The target is a cadherin domain of Neural-cadherin, a cell adhesion protein of Drosophila melanogaster. The site is made mostly of loops and mixes charged side chains with a small nonpolar patch.

Target sequence: HREKRRVTRAVRPTKRIEFTEADGDTEGKSVFQLEKETDKETFKIRDDNPWVTVETNGAVRVKKKWDYEELGPEKTIDFWVIITNMGHNAGIKYTDNQRVIILVKDVNDEPPYF

The binder is an antibody Fv, starting from: VH: EVQLVQSGAEVKKPGASVKVSCKASGYDFTLRAMMWVRQAPGQGLEWIGGIIPKYGRVIYRRKFQGRVTMTADTSTSTVYMELSSLRSEDTAVYYCARDKRRGFGYWGQGTLVTVSS VL: DVQVTQSPSSLSASVGDRVTITCRSSQSVDEEDGGNSLSWYLHKPGKAPQLLIYEASKRASGVPDRFSGSGSGTDFTLTISSLQPEDFATYYCMQLNELPVTFGQGTKVEIK

Nothing here is measured in the lab: both the structures and the outcomes are computed. Numbering is sequential along each chain, and binder residues are marked heavy or light. Each step mutates the template, meaning the best design so far, and is compared with it.

## Step 1: heavy 32 and 59, light 96

The mutations are heavy arginine 32 to lysine, heavy isoleucine 59 to tyrosine and light leucine 96 to threonine. The old arginine forms a salt bridge with target Asp39, the isoleucine touches target Ile92, and the leucine rests on target Ala90.

Predicted binding is stronger, and this becomes the template. All those contacts survive, while heavy Tyr59 adds a hydrogen bond to target Thr8 and light Thr96 bonds backbone to backbone with target Gly91. The new bonds may help, but no single mutation can be credited.

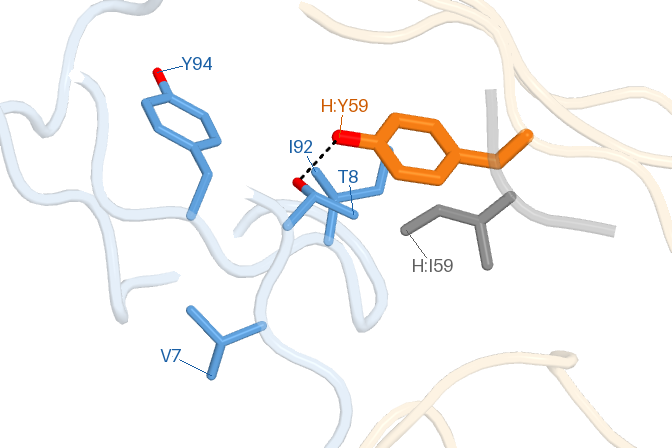
Heavy isoleucine 59 to tyrosine, with the old side chain gray, the new one orange, and target Val7, Thr8, Ile92 and Tyr94 blue. Throughout, dashed lines are the polar contacts of just the one model drawn; a bond that most other predictions lack is treated as absent in the text.

## Step 2: light 97

Light asparagine 97 to tyrosine replaces a residue whose backbone hydrogen-bonds to target Lys93.

The mutation is predicted to be harmless but brings no gain, so the template stays. The bond persists, probably because a backbone contact depends little on the side chain.

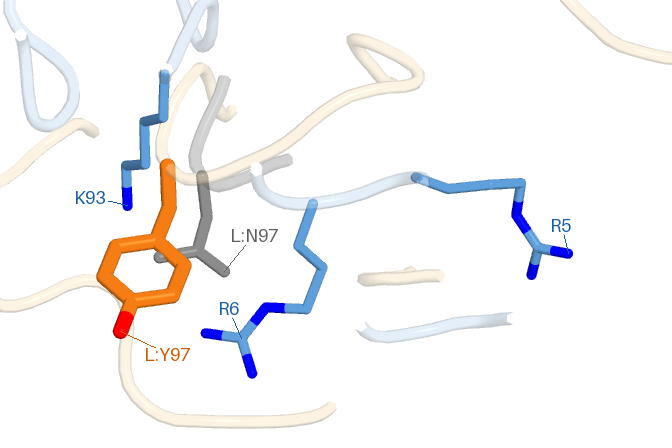
Light asparagine 97 to tyrosine, near target Arg5, Arg6 and Lys93.

## Step 3: light 27 and 100

This step changes light glutamine 27 to asparagine and light proline 100 to tyrosine. The glutamine grazes target Glu3, and the proline has no lasting contact with the target.

Predicted affinity decreases sharply. The variant cannot be placed reliably on the target, and the old contacts do not explain why. One possibility is that the proline holds light CDR3 in shape.

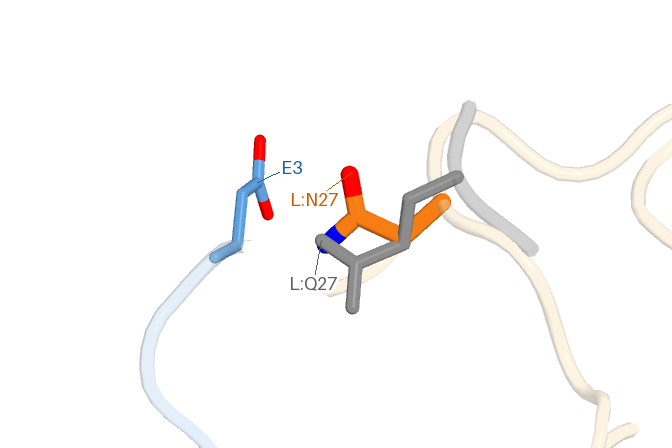
Light glutamine 27 to asparagine beside target Glu3, overlaid on the template's pose.

## Step 4: heavy 99 and 104

Heavy aspartate 99 to glycine is paired with heavy phenylalanine 104 to asparagine. Both old residues lie against target Ala90, and the aspartate hydrogen-bonds to its backbone.

The pair is predicted to be very harmful, and no dependable model of the complex emerges. Removing both polar and nonpolar support around target Ala90 is a likely cause.

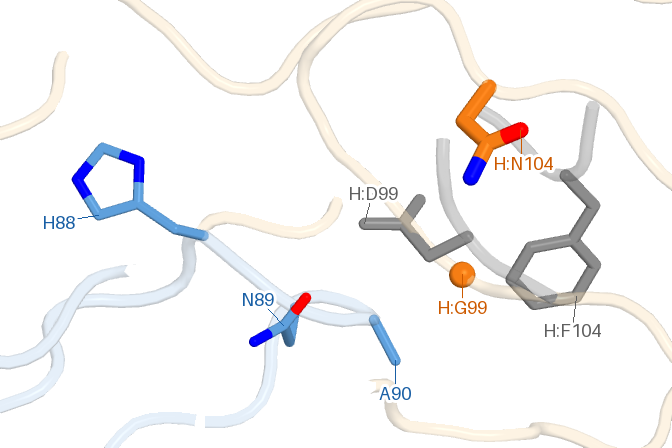
Heavy aspartate 99 to glycine and heavy phenylalanine 104 to asparagine, with target His88, Asn89 and Ala90.

## Step 5: heavy 31 and 104, light 99

The mutations are heavy leucine 31 to lysine, heavy phenylalanine 104 to leucine and light leucine 99 to serine. Heavy Leu31 lies along target Lys36, Thr38 and Asp39, sharing a backbone hydrogen bond with the last. Heavy Phe104 touches target Ala90, and light Leu99 covers target Gly91 and Ile92.

Predicted binding is weaker. Heavy Lys31 contacts only target Glu37, while heavy Leu104 and light Ser99 just brush the target. The loss probably reflects thinner packing, though the contributions cannot be separated.

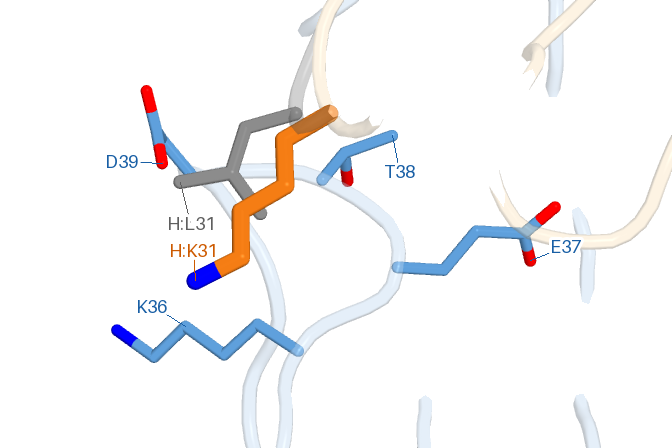
Heavy leucine 31 to lysine, beside target Lys36 through Asp39.

## Step 6: heavy 30 and 54

Heavy threonine 30 to arginine comes with heavy lysine 54 to tryptophan. The threonine skims target Glu37. The lysine touches that residue too, forms a salt bridge with target Glu35 and hydrogen-bonds to the backbone of target Lys36.

Predicted affinity decreases greatly, leaving the binding geometry uncertain. Tryptophan cannot replace the charge pair, and two larger side chains may crowd this loop.

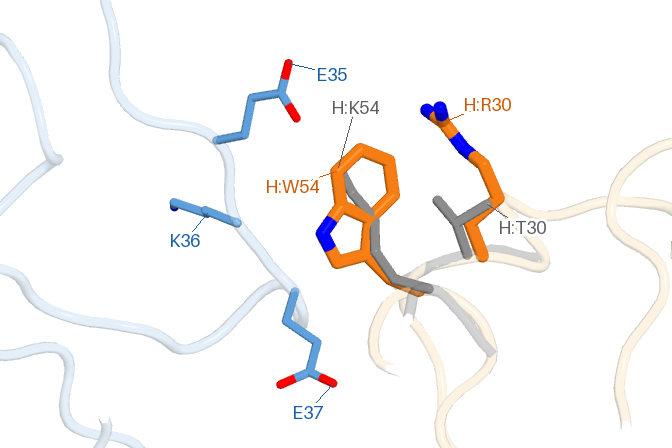
Heavy lysine 54 to tryptophan and heavy threonine 30 to arginine, overlaid on the template's pose with target Glu35, Lys36 and Glu37.

## Step 7: heavy 101

Heavy arginine 101 to tyrosine alters a CDR3 residue with no consistent target contact.

The mutation is predicted to be helpful and enters the template. The tyrosine has no consistent contact either, but heavy Asp99 gains a hydrogen bond to target Asn89, and light Glu98 a salt bridge with target Arg6. The benefit appears indirect, perhaps through loop shape or reduced positive charge.

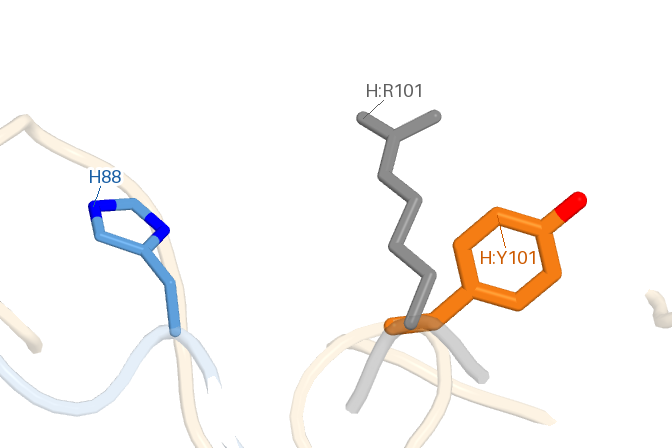
Heavy arginine 101 to tyrosine, with target His88.

## Step 8: heavy 31, light 98

This step changes heavy leucine 31 to arginine and light glutamate 98 to asparagine. The leucine lines target Lys36 through Asp39, and the glutamate pairs with target Arg6.

Predicted affinity is about unchanged, and the template is kept. Heavy Arg31 forms a salt bridge with target Asp39 but loses the backbone bond and some packing. Light Asn98 trades its salt bridge for hydrogen bonds to the backbone of target Lys4 and Arg6. Gains and losses plausibly cancel.

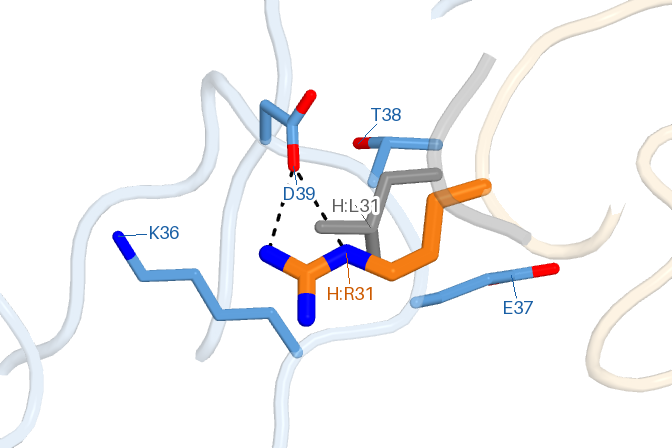
Heavy leucine 31 to arginine, beside target Lys36 through Asp39.

## Step 9: heavy 52, light 97 and 98

The mutations are heavy isoleucine 52 to asparagine, light asparagine 97 to tyrosine and light glutamate 98 to proline. The isoleucine sits among target Glu37, Thr38 and Ile92, while the light residues contact target Lys93 and Arg6, respectively.

Predicted binding is much weaker, with no trustworthy arrangement to inspect. Since light Tyr97 alone is tolerated, suspicion falls on lost nonpolar packing at heavy 52, a proline-constrained light loop, or both.

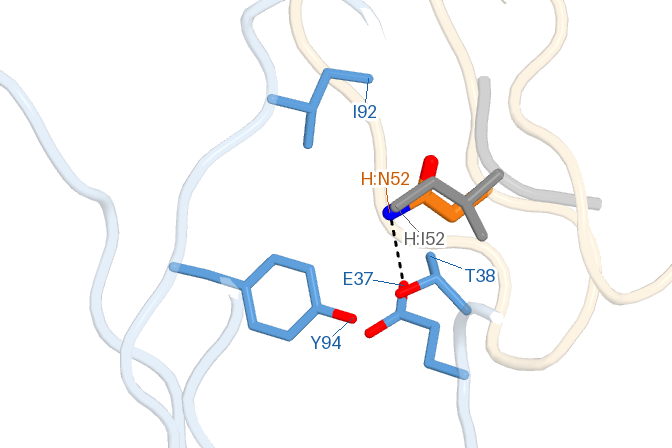
Heavy isoleucine 52 to asparagine, with target Glu37, Thr38, Ile92 and Tyr94.

## Step 10: light 97

Light asparagine 97 to tyrosine is now made alone on the current template, where the asparagine's backbone still bonds to target Lys93.

Predicted binding holds steady, and the mutation is not carried forward. Tyrosine keeps the bond, which supports attributing the loss in step 9 to one or both of the other mutations.

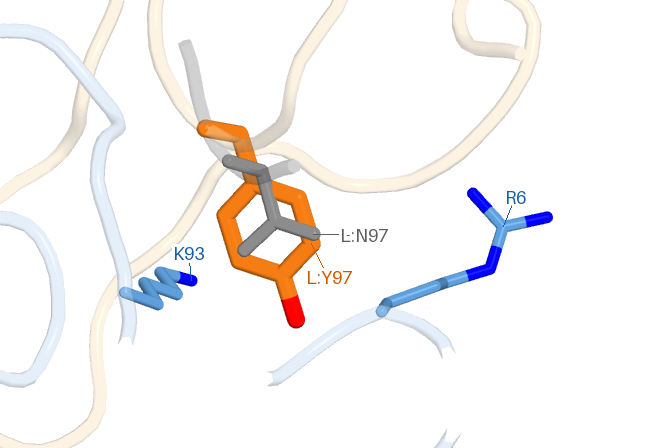
Light asparagine 97 to tyrosine, with target Arg6 and Lys93.

## Step 11: heavy 54, light 99

Heavy lysine 54 to alanine accompanies light leucine 99 to tryptophan. The lysine pairs with target Glu35 and touches target Glu37, and the leucine rests on target Gly91.

Together they are predicted to be harmful. Light Trp99 adds hydrogen bonds to target Arg6 and Gly91 and reaches target Ile92, while heavy Ala54 keeps only the contact with target Glu37. The lost salt bridge may outweigh the additions, or the tryptophan may carry its own cost.

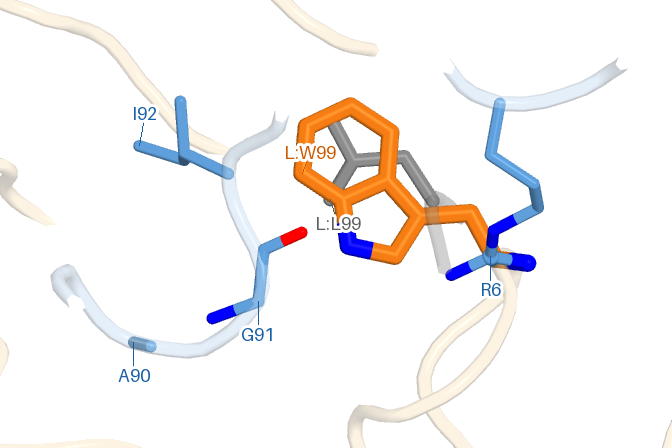
Light leucine 99 to tryptophan, with target Arg6, Ala90, Gly91 and Ile92.

## Step 12: heavy 103

Heavy glycine 103 to leucine adds a side chain at a position in marginal contact with target Ala90.

Predicted affinity decreases steeply. The leucine finds no stable partner, heavy Met35 loses target Ala90, and heavy Arg102 no longer lies against target His88. Glycine's small size or backbone freedom probably lets heavy CDR3 fit this loop.

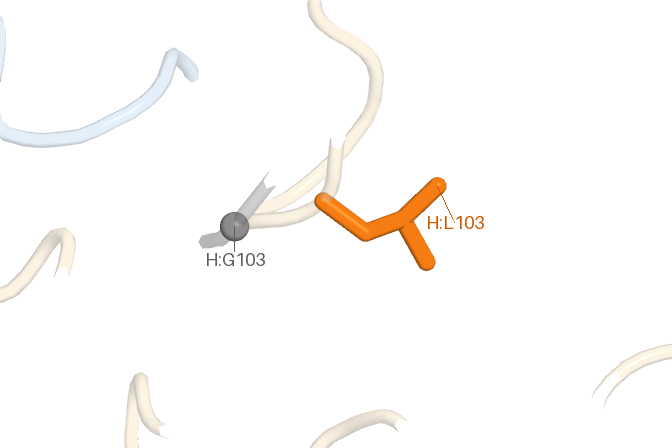
Heavy glycine 103 to leucine, with no target residue near enough to draw.

## Step 13: heavy 59

Heavy tyrosine 59 to serine replaces a residue that touches target Thr8 and Ile92 and hydrogen-bonds to the former.

The change is predicted to be harmless, though the template keeps tyrosine. Serine makes no lasting target contact, but heavy Ala33, Ile52 and Arg102 gain contacts with target Asn89, Tyr94 and His88, respectively. These may compensate, or the tyrosine may contribute little.

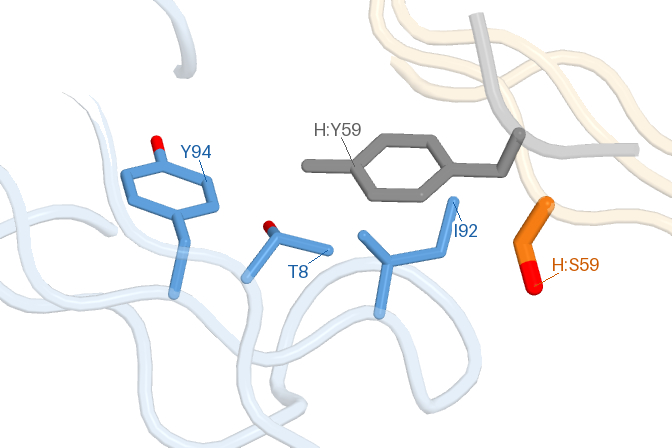
Heavy tyrosine 59 to serine, with target Thr8, Ile92 and Tyr94.

## Step 14: heavy 31 and 104

This step changes heavy leucine 31 to valine and heavy phenylalanine 104 to leucine. The old leucine runs along target Lys36 through Asp39, and the phenylalanine meets target Ala90.

Predicted affinity increases, and both mutations join the template. Heavy Val31 gives up target Lys36 but keeps the backbone bond to target Asp39, while heavy Leu104 only grazes target Ala90. Heavy Arg102 and light Asp33 gain hydrogen bonds to target His88, so smaller nonpolar side chains may let the loops settle better.

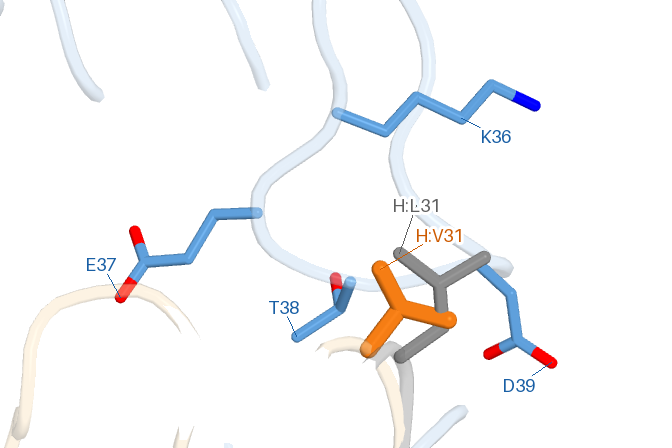
Heavy leucine 31 to valine, beside target Lys36 through Asp39.

## Step 15: heavy 55

Heavy tyrosine 55 to arginine replaces a residue that hydrogen-bonds to target Glu35 and leans on target Glu37.

Predicted binding is stronger, making this the template. Heavy Arg55 forms a salt bridge with target Glu37 and lies against target Arg12 and Pro13. The charge pair and packing apparently outweigh repulsion from the nearby target arginine.

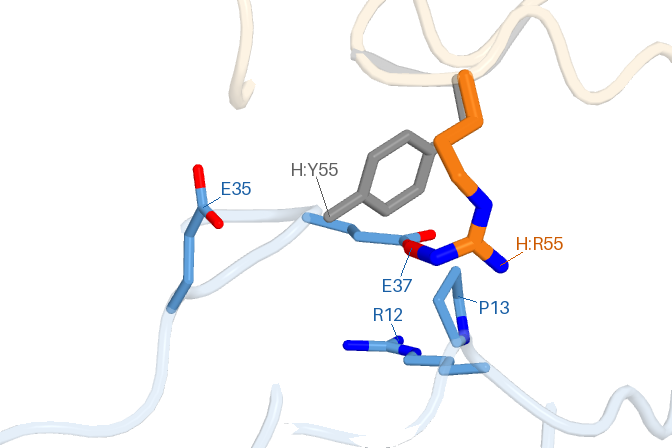
Heavy tyrosine 55 to arginine, with target Arg12, Pro13, Glu35 and Glu37.

## Step 16: heavy 52 and 57

Heavy isoleucine 52 to serine is combined with heavy arginine 57 to tyrosine. The isoleucine contacts target Thr38, Ile92 and Tyr94. The arginine forms salt bridges with target Glu37 and Asp96, hydrogen-bonds to target Thr8 and touches target Tyr94.

The combination is predicted to be very harmful, and the complex cannot be modelled with confidence. Lost nonpolar packing and lost charge pairs are both plausible causes.

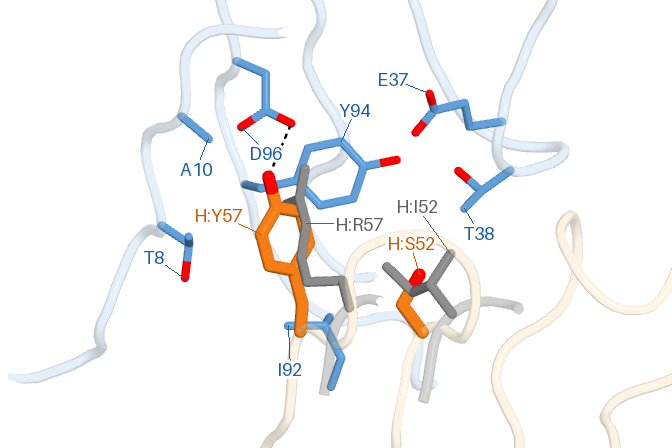
Heavy arginine 57 to tyrosine and heavy isoleucine 52 to serine, with target residues including Glu37, Ile92, Tyr94 and Asp96.

## Step 17: heavy 32 and 99

The mutations are heavy lysine 32 to tyrosine and heavy aspartate 99 to glycine. The lysine pairs with target Asp39, while the aspartate hydrogen-bonds to target Asn89 and touches target Ala90.

Predicted binding is far weaker. Heavy Tyr32 offers target Asp39 a hydrogen bond in place of the salt bridge, and heavy Gly99 hardly reaches target Ala90. Step 4 shares the glycine and the large loss, which suggests that the aspartate matters, although neither step isolates it.

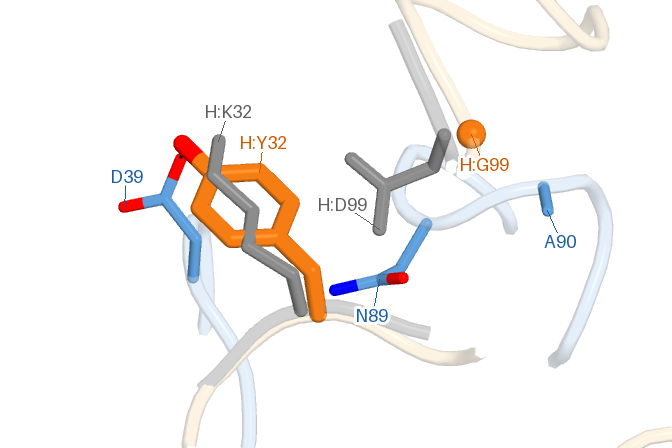
Heavy lysine 32 to tyrosine and heavy aspartate 99 to glycine, with target Asp39, Asn89 and Ala90.

## The best design and what the target favors

The best design is the template from step 15: VH: EVQLVQSGAEVKKPGASVKVSCKASGYDFTVKAMMWVRQAPGQGLEWIGGIIPKRGRVYYRRKFQGRVTMTADTSTSTVYMELSSLRSEDTAVYYCARDKYRGLGYWGQGTLVTVSS VL: DVQVTQSPSSLSASVGDRVTITCRSSQSVDEEDGGNSLSWYLHKPGKAPQLLIYEASKRASGVPDRFSGSGSGTDFTLTISSLQPEDFATYYCMQTNELPVTFGQGTKVEIK

It differs from the start by heavy Val31, Lys32, Arg55, Tyr59, Tyr101 and Leu104 and light Thr96. Its predicted binding is much stronger, and its interface is modelled with confidence.

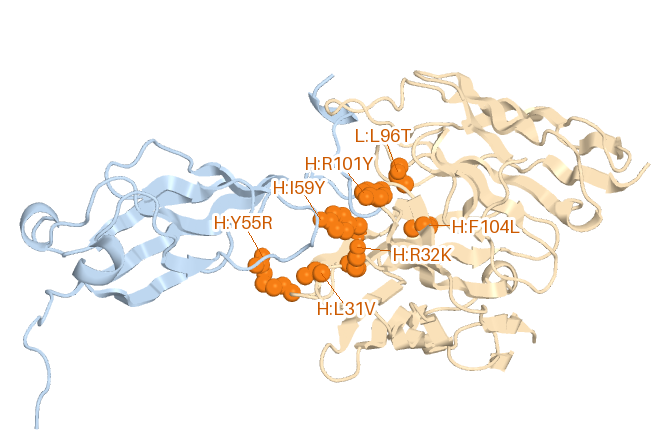
The whole final complex, with the target pale blue, the binder pale orange and side chains that differ from the start as orange spheres.

The predictions favor positive side chains facing the target's acidic residues: heavy 32 at target Asp39, heavy 54 at target Glu35, heavy 55 at target Glu37, and heavy 57 at target Glu37 and Asp96. Beside these they favor compact nonpolar residues, with heavy Val31 along target Thr38 and Asp39, and heavy Ile52 on target Ile92 and Tyr94.

The target loop from His88 to Ile92 is held by nonpolar heavy Met35 and by hydrogen bonds from heavy Asp99, heavy Arg102 and light Asp33. Here the predictions prefer glycine to leucine at heavy 103, and tyrosine to arginine at heavy 101. In the final model, that tyrosine touches target Lys40 and shares a backbone bond with target Ala90. Light 97 and heavy 59 tolerate the alternatives tried alone.

The predictions argue most directly against bulk at heavy 103. On the evidence of combined mutations, they also disfavor a polar residue at heavy 52, loss of charge at heavy 54 or 57, glycine at heavy 99 and possibly replacement of light Pro100.